Designing a nanobody against a DUF3219 domain-containing protein

The target is a DUF3219 domain-containing protein from Bacillales: MALQISTSVEVYGTQLMFVNSYHQIDLINGNKEGLSMTVSVYDNHLKGNLIEQRSYSFVPSVAIDALNFIAQGYIYLKAQPEYAGAVDIIEEGITA

The starting nanobody, numbered sequentially along its chain: EVQLVESGGGLVQAGGSLRLSCVASGISIKLGALAWYRQPPGNERDWVATIFHETTEYADSVKGRFTVSRDNAKNTLYLQMNSLEPEDTATYYCWDVLNDIWGQGTLVTVSS

The two are predicted to dock like this:
Amino acid sequence: MALQISTSVEVYGTQLMFVNSYHQIDLINGNKEGLSMTVSVYDNHLKGNLIEQRSYSFVPSVAIDALNFIAQGYIYLKAQPEYAGAVDIIEEGITA
Amino acid sequence: EVQLVESGGGLVQAGGSLRLSCVASGISIKLGALAWYRQPPGNERDWVATIFHETTEYADSVKGRFTVSRDNAKNTLYLQMNSLEPEDTATYYCWDVLNDIWGQGTLVTVSS
């Protein structure tokens, strides 16, 4: 599971655009009072180059009907202005 | 059907306050991520605030003046706007992140 959205980074004073960069939660840790996440930004879905890492935190729901923490993490990310318009990428898995 | 309806906009003097409401139907806002955006006349939509569970976040331009909250019993998202400035003039929209649904907006005009 990941998000796809274009991102820009500055290299030697020049803005570089990565169209359809691949944003994945690579680490999540904490407890019911707070989660911290590391989001890795790759150049594309093939994950050939790591461009950037970002840190986020949120208070999860632990209600019996709540989604798992990873799913909550991606919902939280999509609510951030830098991820407005991001597209969900469902990692290819074994089809039922 | 998921629907968001904003209300509470209007004309207000600089330094004044308004409370905007966003009533949701077809979803429970308790479990979702919701945001307020605003579109100044002739400009693009700008992020204002986000609420997800107990976590709230604000654009730097509104921190300390605006407060986002929700009432789960009324399935309603609120934006309390204090110390309003003419630069806050915009159409304010609520957005449901999970369903990618926007309301129709409510106009706030702040006069000097």

All structures and outcomes here are computed predictions, and real binding may differ.

Step 1. The binder's Ala33 grazes target Ile75 and Ala79. Its His53 rests on target Pro60 and Ser61 and hydrogen-bonds to Gln72, while its Glu57 hydrogen-bonds to target Tyr76 and Gln80. What does A33V+H53E+E57N do?

Prediction: The modelled interaction gets much weaker, with no reliable binding position, so the starting design stays. No single swap can be blamed.

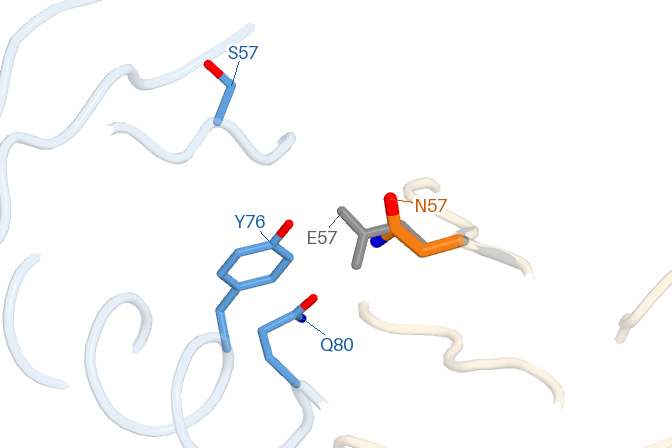
E57N overlaid on the earlier pose, with the old side chain gray, the new one orange, and target Ser57, Tyr76 and Gln80 blue. Dashes in these pictures mark polar contacts in a single prediction; the text goes by what most predictions agree on, which may be fewer bonds.

Step 2. Ile29, in the binder's CDR1 loop, makes no lasting target contact. How does I29L fare?

Prediction: It comes out about level in the calculation and is not kept. Leucine also stays off the target, and binder Thr55 loses its packing against target Phe58 at no evident cost.

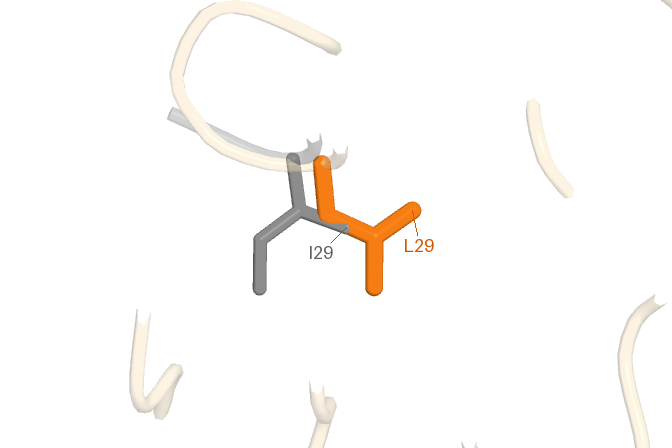
I29L, with no target residue near enough to draw.

Step 3. Binder Leu31 brushes target Asp65. What follows from L31I?

Prediction: Predicted affinity is essentially unchanged, and leucine stays. Isoleucine makes no consistent contact, suggesting that the touch on Asp65 contributes little.

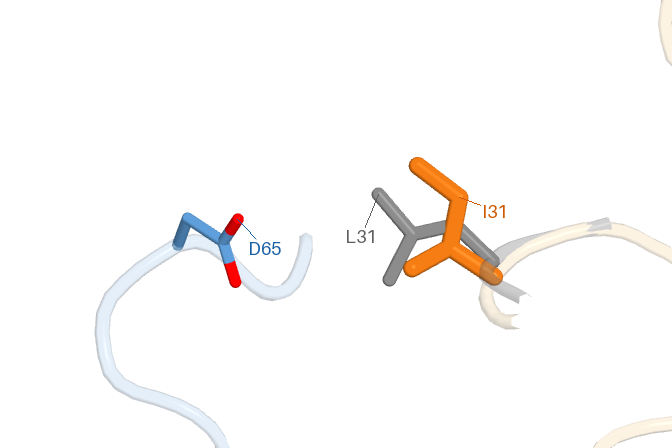
L31I beside target Asp65.

Step 4. Binder His53 meets target Pro60, Ser61 and Gln72. Binder Thr55 lies against target Phe58 and hydrogen-bonds to the Val59 backbone, while binder Trp95 skims target Lys78 and Ala84. What about H53S+T55Q+W95I?

Prediction: The combination is strongly disfavored by the calculation and is dropped. No dependable complex emerges, and the effects of the swaps cannot be separated.

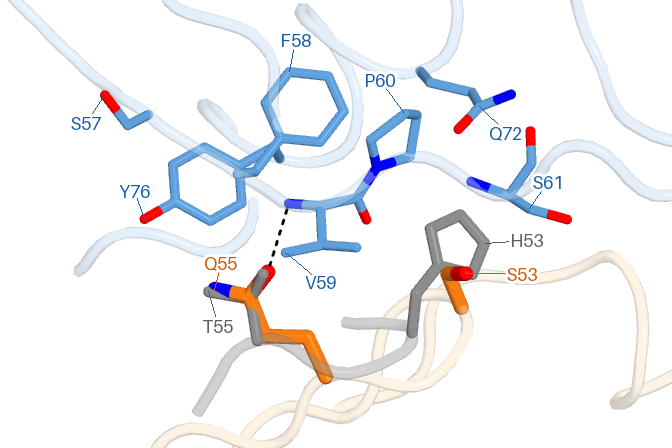
H53S+T55Q near target Phe58, Val59, Pro60, Ser61 and Gln72.

Step 5. Glu54, in the binder's CDR2 loop, leans on target Val59. How does E54P compare?

Prediction: It underperforms badly in silico, leaving the binder's placement uncertain, and is discarded. Proline restricts the backbone and removes its amide hydrogen, which may distort the loop.

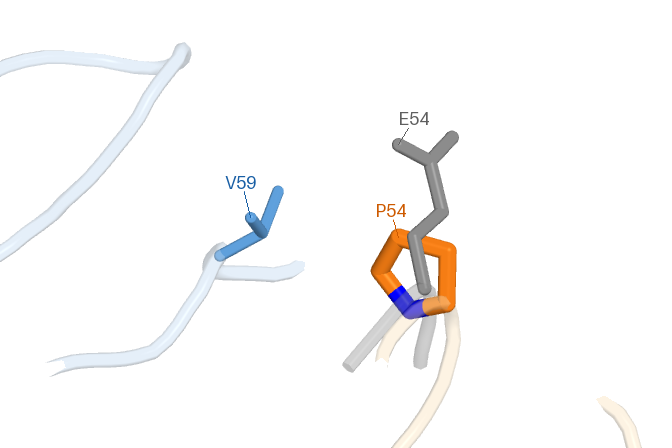
E54P beside target Val59.

Step 6. Trp95, in the binder's CDR3 loop, lightly touches target Lys78 and Ala84. What does W95F change?

Prediction: Predicted affinity falls, so tryptophan stays. The variant has no convincing docked position. Such light contacts hardly explain this, though the larger ring may support the binder's own structure.

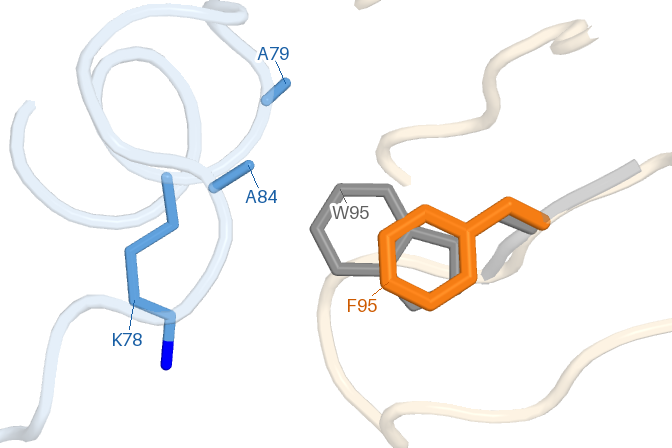
W95F with target Lys78, Ala79 and Ala84.

Step 7. Binder Thr55 sits against target Phe58 and hydrogen-bonds to the backbone of Val59. What happens with T55F?

Prediction: The variant comes out far behind in the prediction and is set aside. It finds no clear fit, perhaps because phenylalanine lacks a hydroxyl and is too bulky so near the target's backbone.

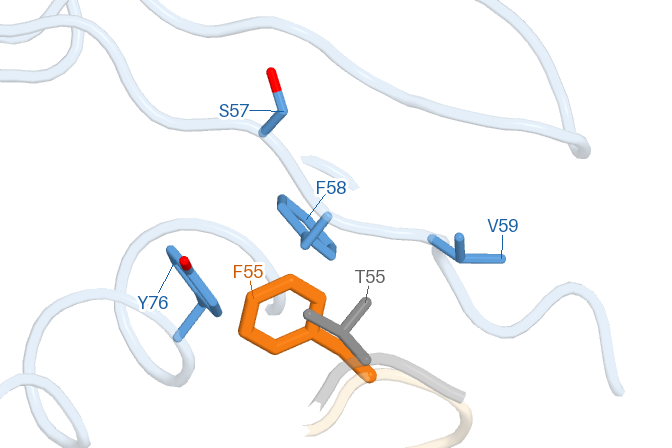
T55F with target Ser57, Phe58, Val59 and Tyr76.

Step 8. How does T55S fare at that same binder position, facing target Phe58 and Val59?

Prediction: The modelled interaction holds about steady, and threonine is retained. Serine only grazes Val59, so a small hydroxyl-bearing residue seems tolerable even without threonine's packing and hydrogen bond.

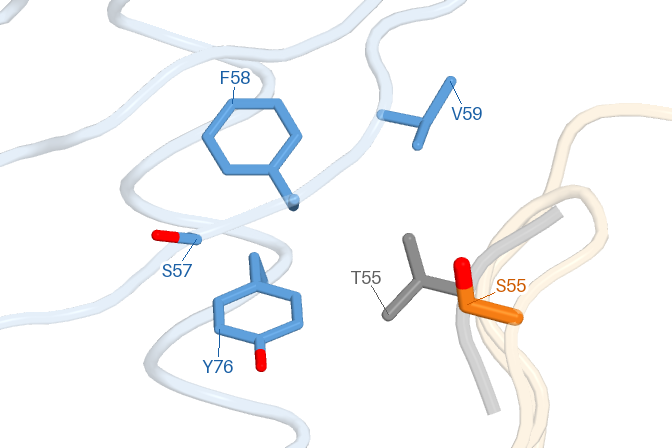
T55S with target Ser57, Phe58, Val59 and Tyr76.

Step 9. Binder Phe52 nestles among target Phe58, Gln72, Ile75 and Tyr76. Binder Leu31 brushes target Asp65, and binder Thr55 meets target Phe58 and Val59. What does L31Y+F52N+T55G do?

Prediction: Predicted affinity falls sharply, with no trustworthy arrangement of the partners, and none of the swaps is kept. Losing the Phe52 ring is a plausible cause, but this step does not isolate it.

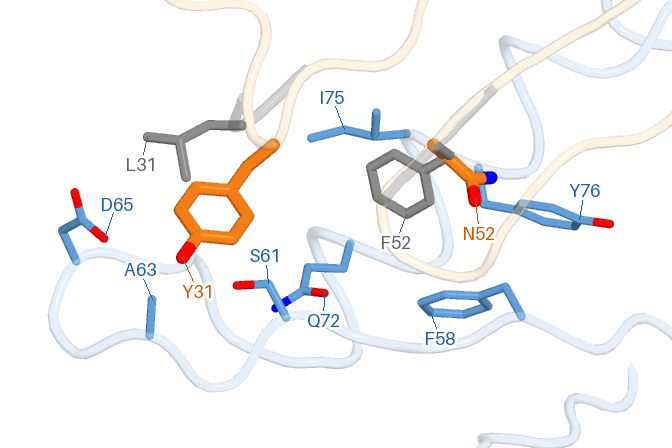
L31Y+F52N overlaid on the earlier pose, near target Phe58, Asp65, Gln72, Ile75 and Tyr76.

Step 10. What if F52D alone replaces the binder ring lying among target Phe58, Gln72, Ile75 and Tyr76?

Prediction: The calculation heavily disfavors it and cannot place the binder reliably, so phenylalanine stays. Aspartate probably leaves this largely hydrophobic pocket underfilled, and its charge would be costly to bury.

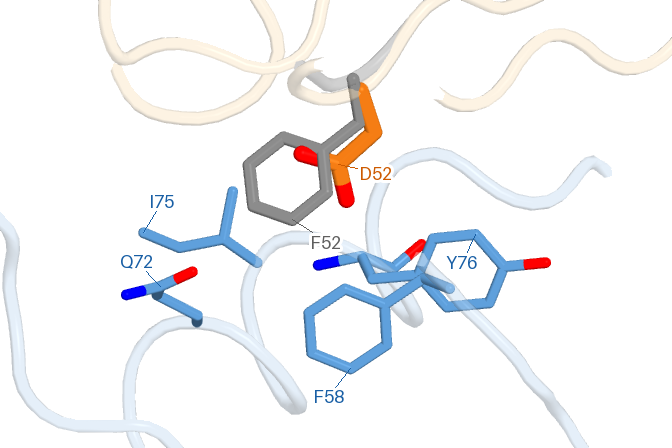
F52D overlaid on the earlier pose, among target Phe58, Gln72, Ile75 and Tyr76.

Step 11. Binder Thr50, in CDR2, presses against target Ala79 and hydrogen-bonds to its backbone. What is the effect of T50K?

Prediction: The modelled interaction gets far weaker, without a well-defined complex, and the swap is dropped. A long, charged lysine likely cannot reproduce threonine's close fit against the target helix.

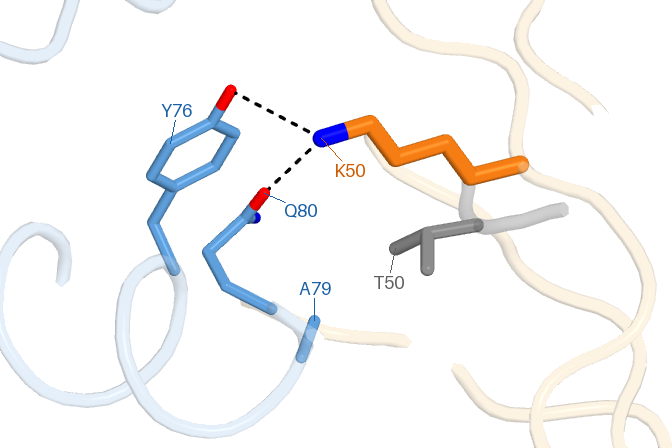
T50K with target Tyr76, Ala79 and Gln80.

Step 12. Binder His53 rests on target Pro60 and Ser61 and hydrogen-bonds to Gln72. How does H53L compare?

Prediction: It outperforms the starting design in silico and becomes the best design so far. Leucine still lies on Pro60 and Ser61, although the Gln72 bond goes, as does the one from binder Glu57 to target Gln80. A nonpolar side chain may suit the proline ring well enough to outweigh those losses.

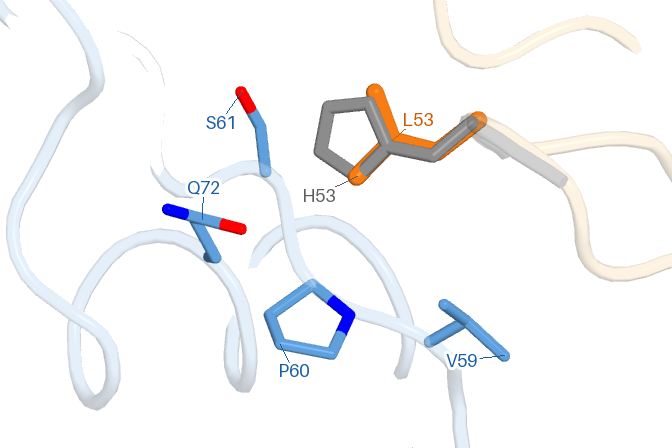
H53L with target Val59, Pro60, Ser61 and Gln72.

Step 13. In the design carrying H53L, binder Thr55 still contacts target Phe58 and bonds to the Val59 backbone. What does T55L do?

Prediction: Predicted affinity falls steeply, no binding position is convincing, and threonine stays. Leucine is larger and has no hydroxyl, probably a poor match for polar backbone atoms.

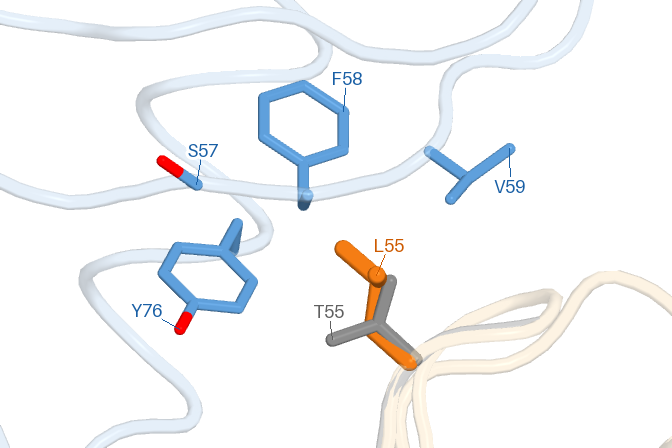
T55L overlaid on the earlier pose, near target Phe58, Val59 and Tyr76.

Step 14. Binder Ala33, in CDR1, just reaches target Ile75 and Ala79. What follows from A33Y?

Prediction: This swap lands far behind the best design so far in the prediction and is discarded. The complex is poorly defined, perhaps because a tyrosine ring has no room against the target helix.

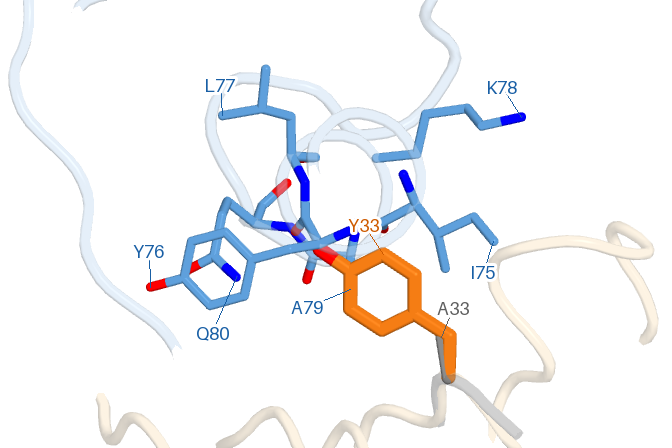
A33Y overlaid on the earlier pose, beside target Ile75 through Gln80.

Step 15. Binder Glu57, in CDR2, now hydrogen-bonds only to target Tyr76. How does E57D fare?

Prediction: The modelled interaction gets stronger, and E57D joins H53L in the best design so far. Aspartate keeps the hydrogen bond and also packs against Tyr76. Since the charge is unchanged, its shorter reach probably provides the better fit.

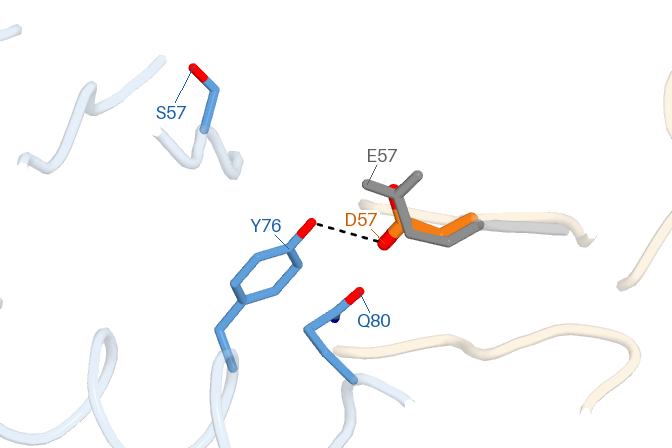
E57D with target Ser57, Tyr76 and Gln80.

Step 16. Binder Leu98, in CDR3, lies against target Ile75. What happens with L98R?

Prediction: The calculation has no real preference, so leucine remains. Arginine also contacts Ile75, presumably through the nonpolar stretch of its side chain.

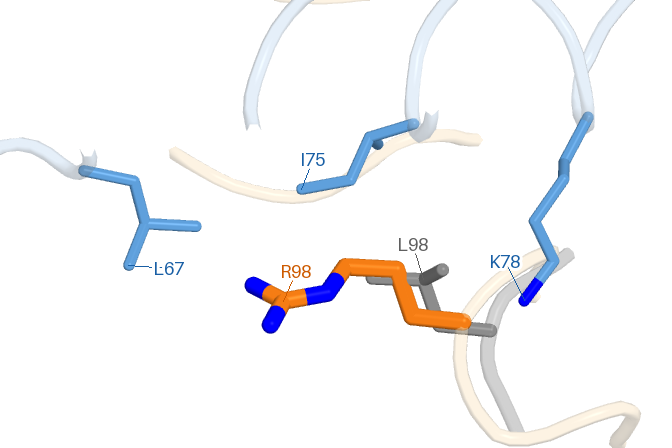
L98R with target Leu67, Ile75 and Lys78.

Step 17. Binder Asp57 both hydrogen-bonds to and rests against target Tyr76. What does D57N change?

Prediction: The two designs perform about equally in silico, and aspartate is retained. Asparagine loses the packing but keeps the hydrogen bond, suggesting that a short polar side chain matters more than negative charge.

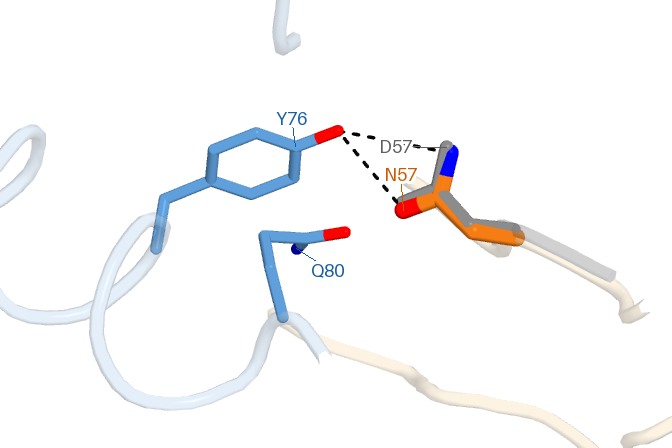
D57N with target Tyr76 and Gln80.

Step 18. Binder Ile29 and Leu31 currently make no lasting target contact, while binder Glu54 grazes target Val59. What about I29L+L31D+E54K?

Prediction: Predicted affinity rises, and all three swaps are carried forward. Binder Lys54 packs against target Val59, while binder Leu29 and Asp31 stay off the interface. The lysine's hydrocarbon stem may help, but no single swap can be credited.

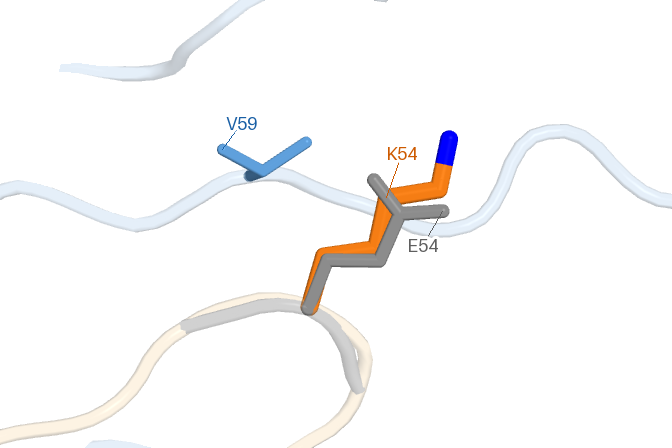
E54K beside target Val59.

Step 19. Binder Thr55 now sits against target Phe58 and Tyr76 and bonds to the Val59 backbone. How does T55V compare?

Prediction: It is strongly disfavored by the calculation, yields no reliable complex and is not kept. Valine is nearly threonine's shape, with a methyl replacing the hydroxyl, so polarity appears to matter as well as size. Serine is tolerated without the hydrogen bond, so the cost may lie in setting a nonpolar group against the target's backbone.

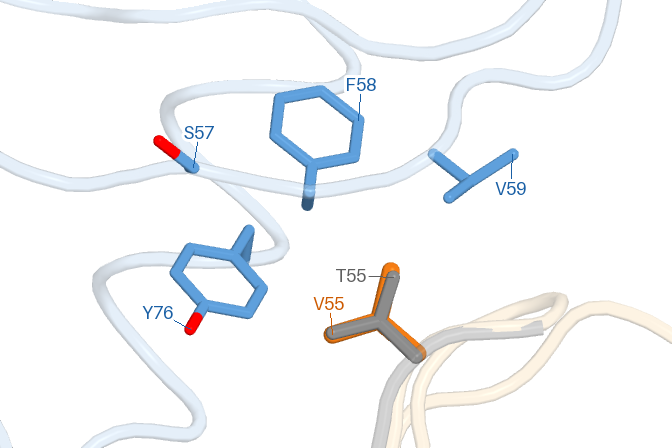
T55V overlaid on the earlier pose, near target Phe58, Val59 and Tyr76.

The best design overall carries I29L+L31D+H53L+E54K+E57D. It comes out far ahead of the start in the prediction, and its interface is modelled with confidence.

Its sequence is: EVQLVESGGGLVQAGGSLRLSCVASGISLKDGALAWYRQPPGNERDWVATIFLKTTDYADSVKGRFTVSRDNAKNTLYLQMNSLEPEDTATYYCWDVLNDIWGQGTLVTVSS

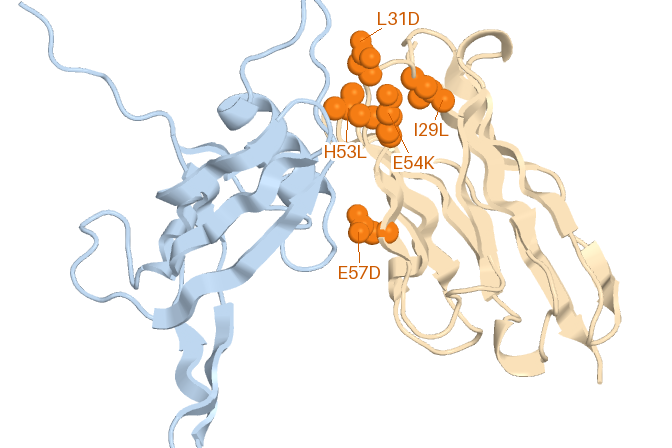
The whole final complex, with the target pale blue, the binder pale orange and the side chains that differ from the start as orange spheres.

The predictions favor a binder whose CDR2 spans the target's Phe58 to Ser61 stretch and the helix from Gln72 to Ala79. On the binder, that means an aromatic Phe52 in the pocket between them, a nonpolar Leu53 on target Pro60, and a compact Thr50 bonded to the backbone of target Ala79. Binder position 55 suits threonine or serine, and position 57 a short hydrogen-bonding partner for target Tyr76, either aspartate or asparagine. Binder Lys54 lies on target Val59, though it is favored only as part of a combination.

Around this core, binder position 95 prefers tryptophan to phenylalanine beside target Ala84, and position 98 accepts leucine or arginine against target Ile75. Binder Trp47 meets target Pro81, and binder Val97 meets target Lys78 and Ala79, but neither is varied. The predictions argue against giving the binder tyrosine at 33, lysine at 50, aspartate at 52, proline at 54 or a hydrophobic side chain at 55.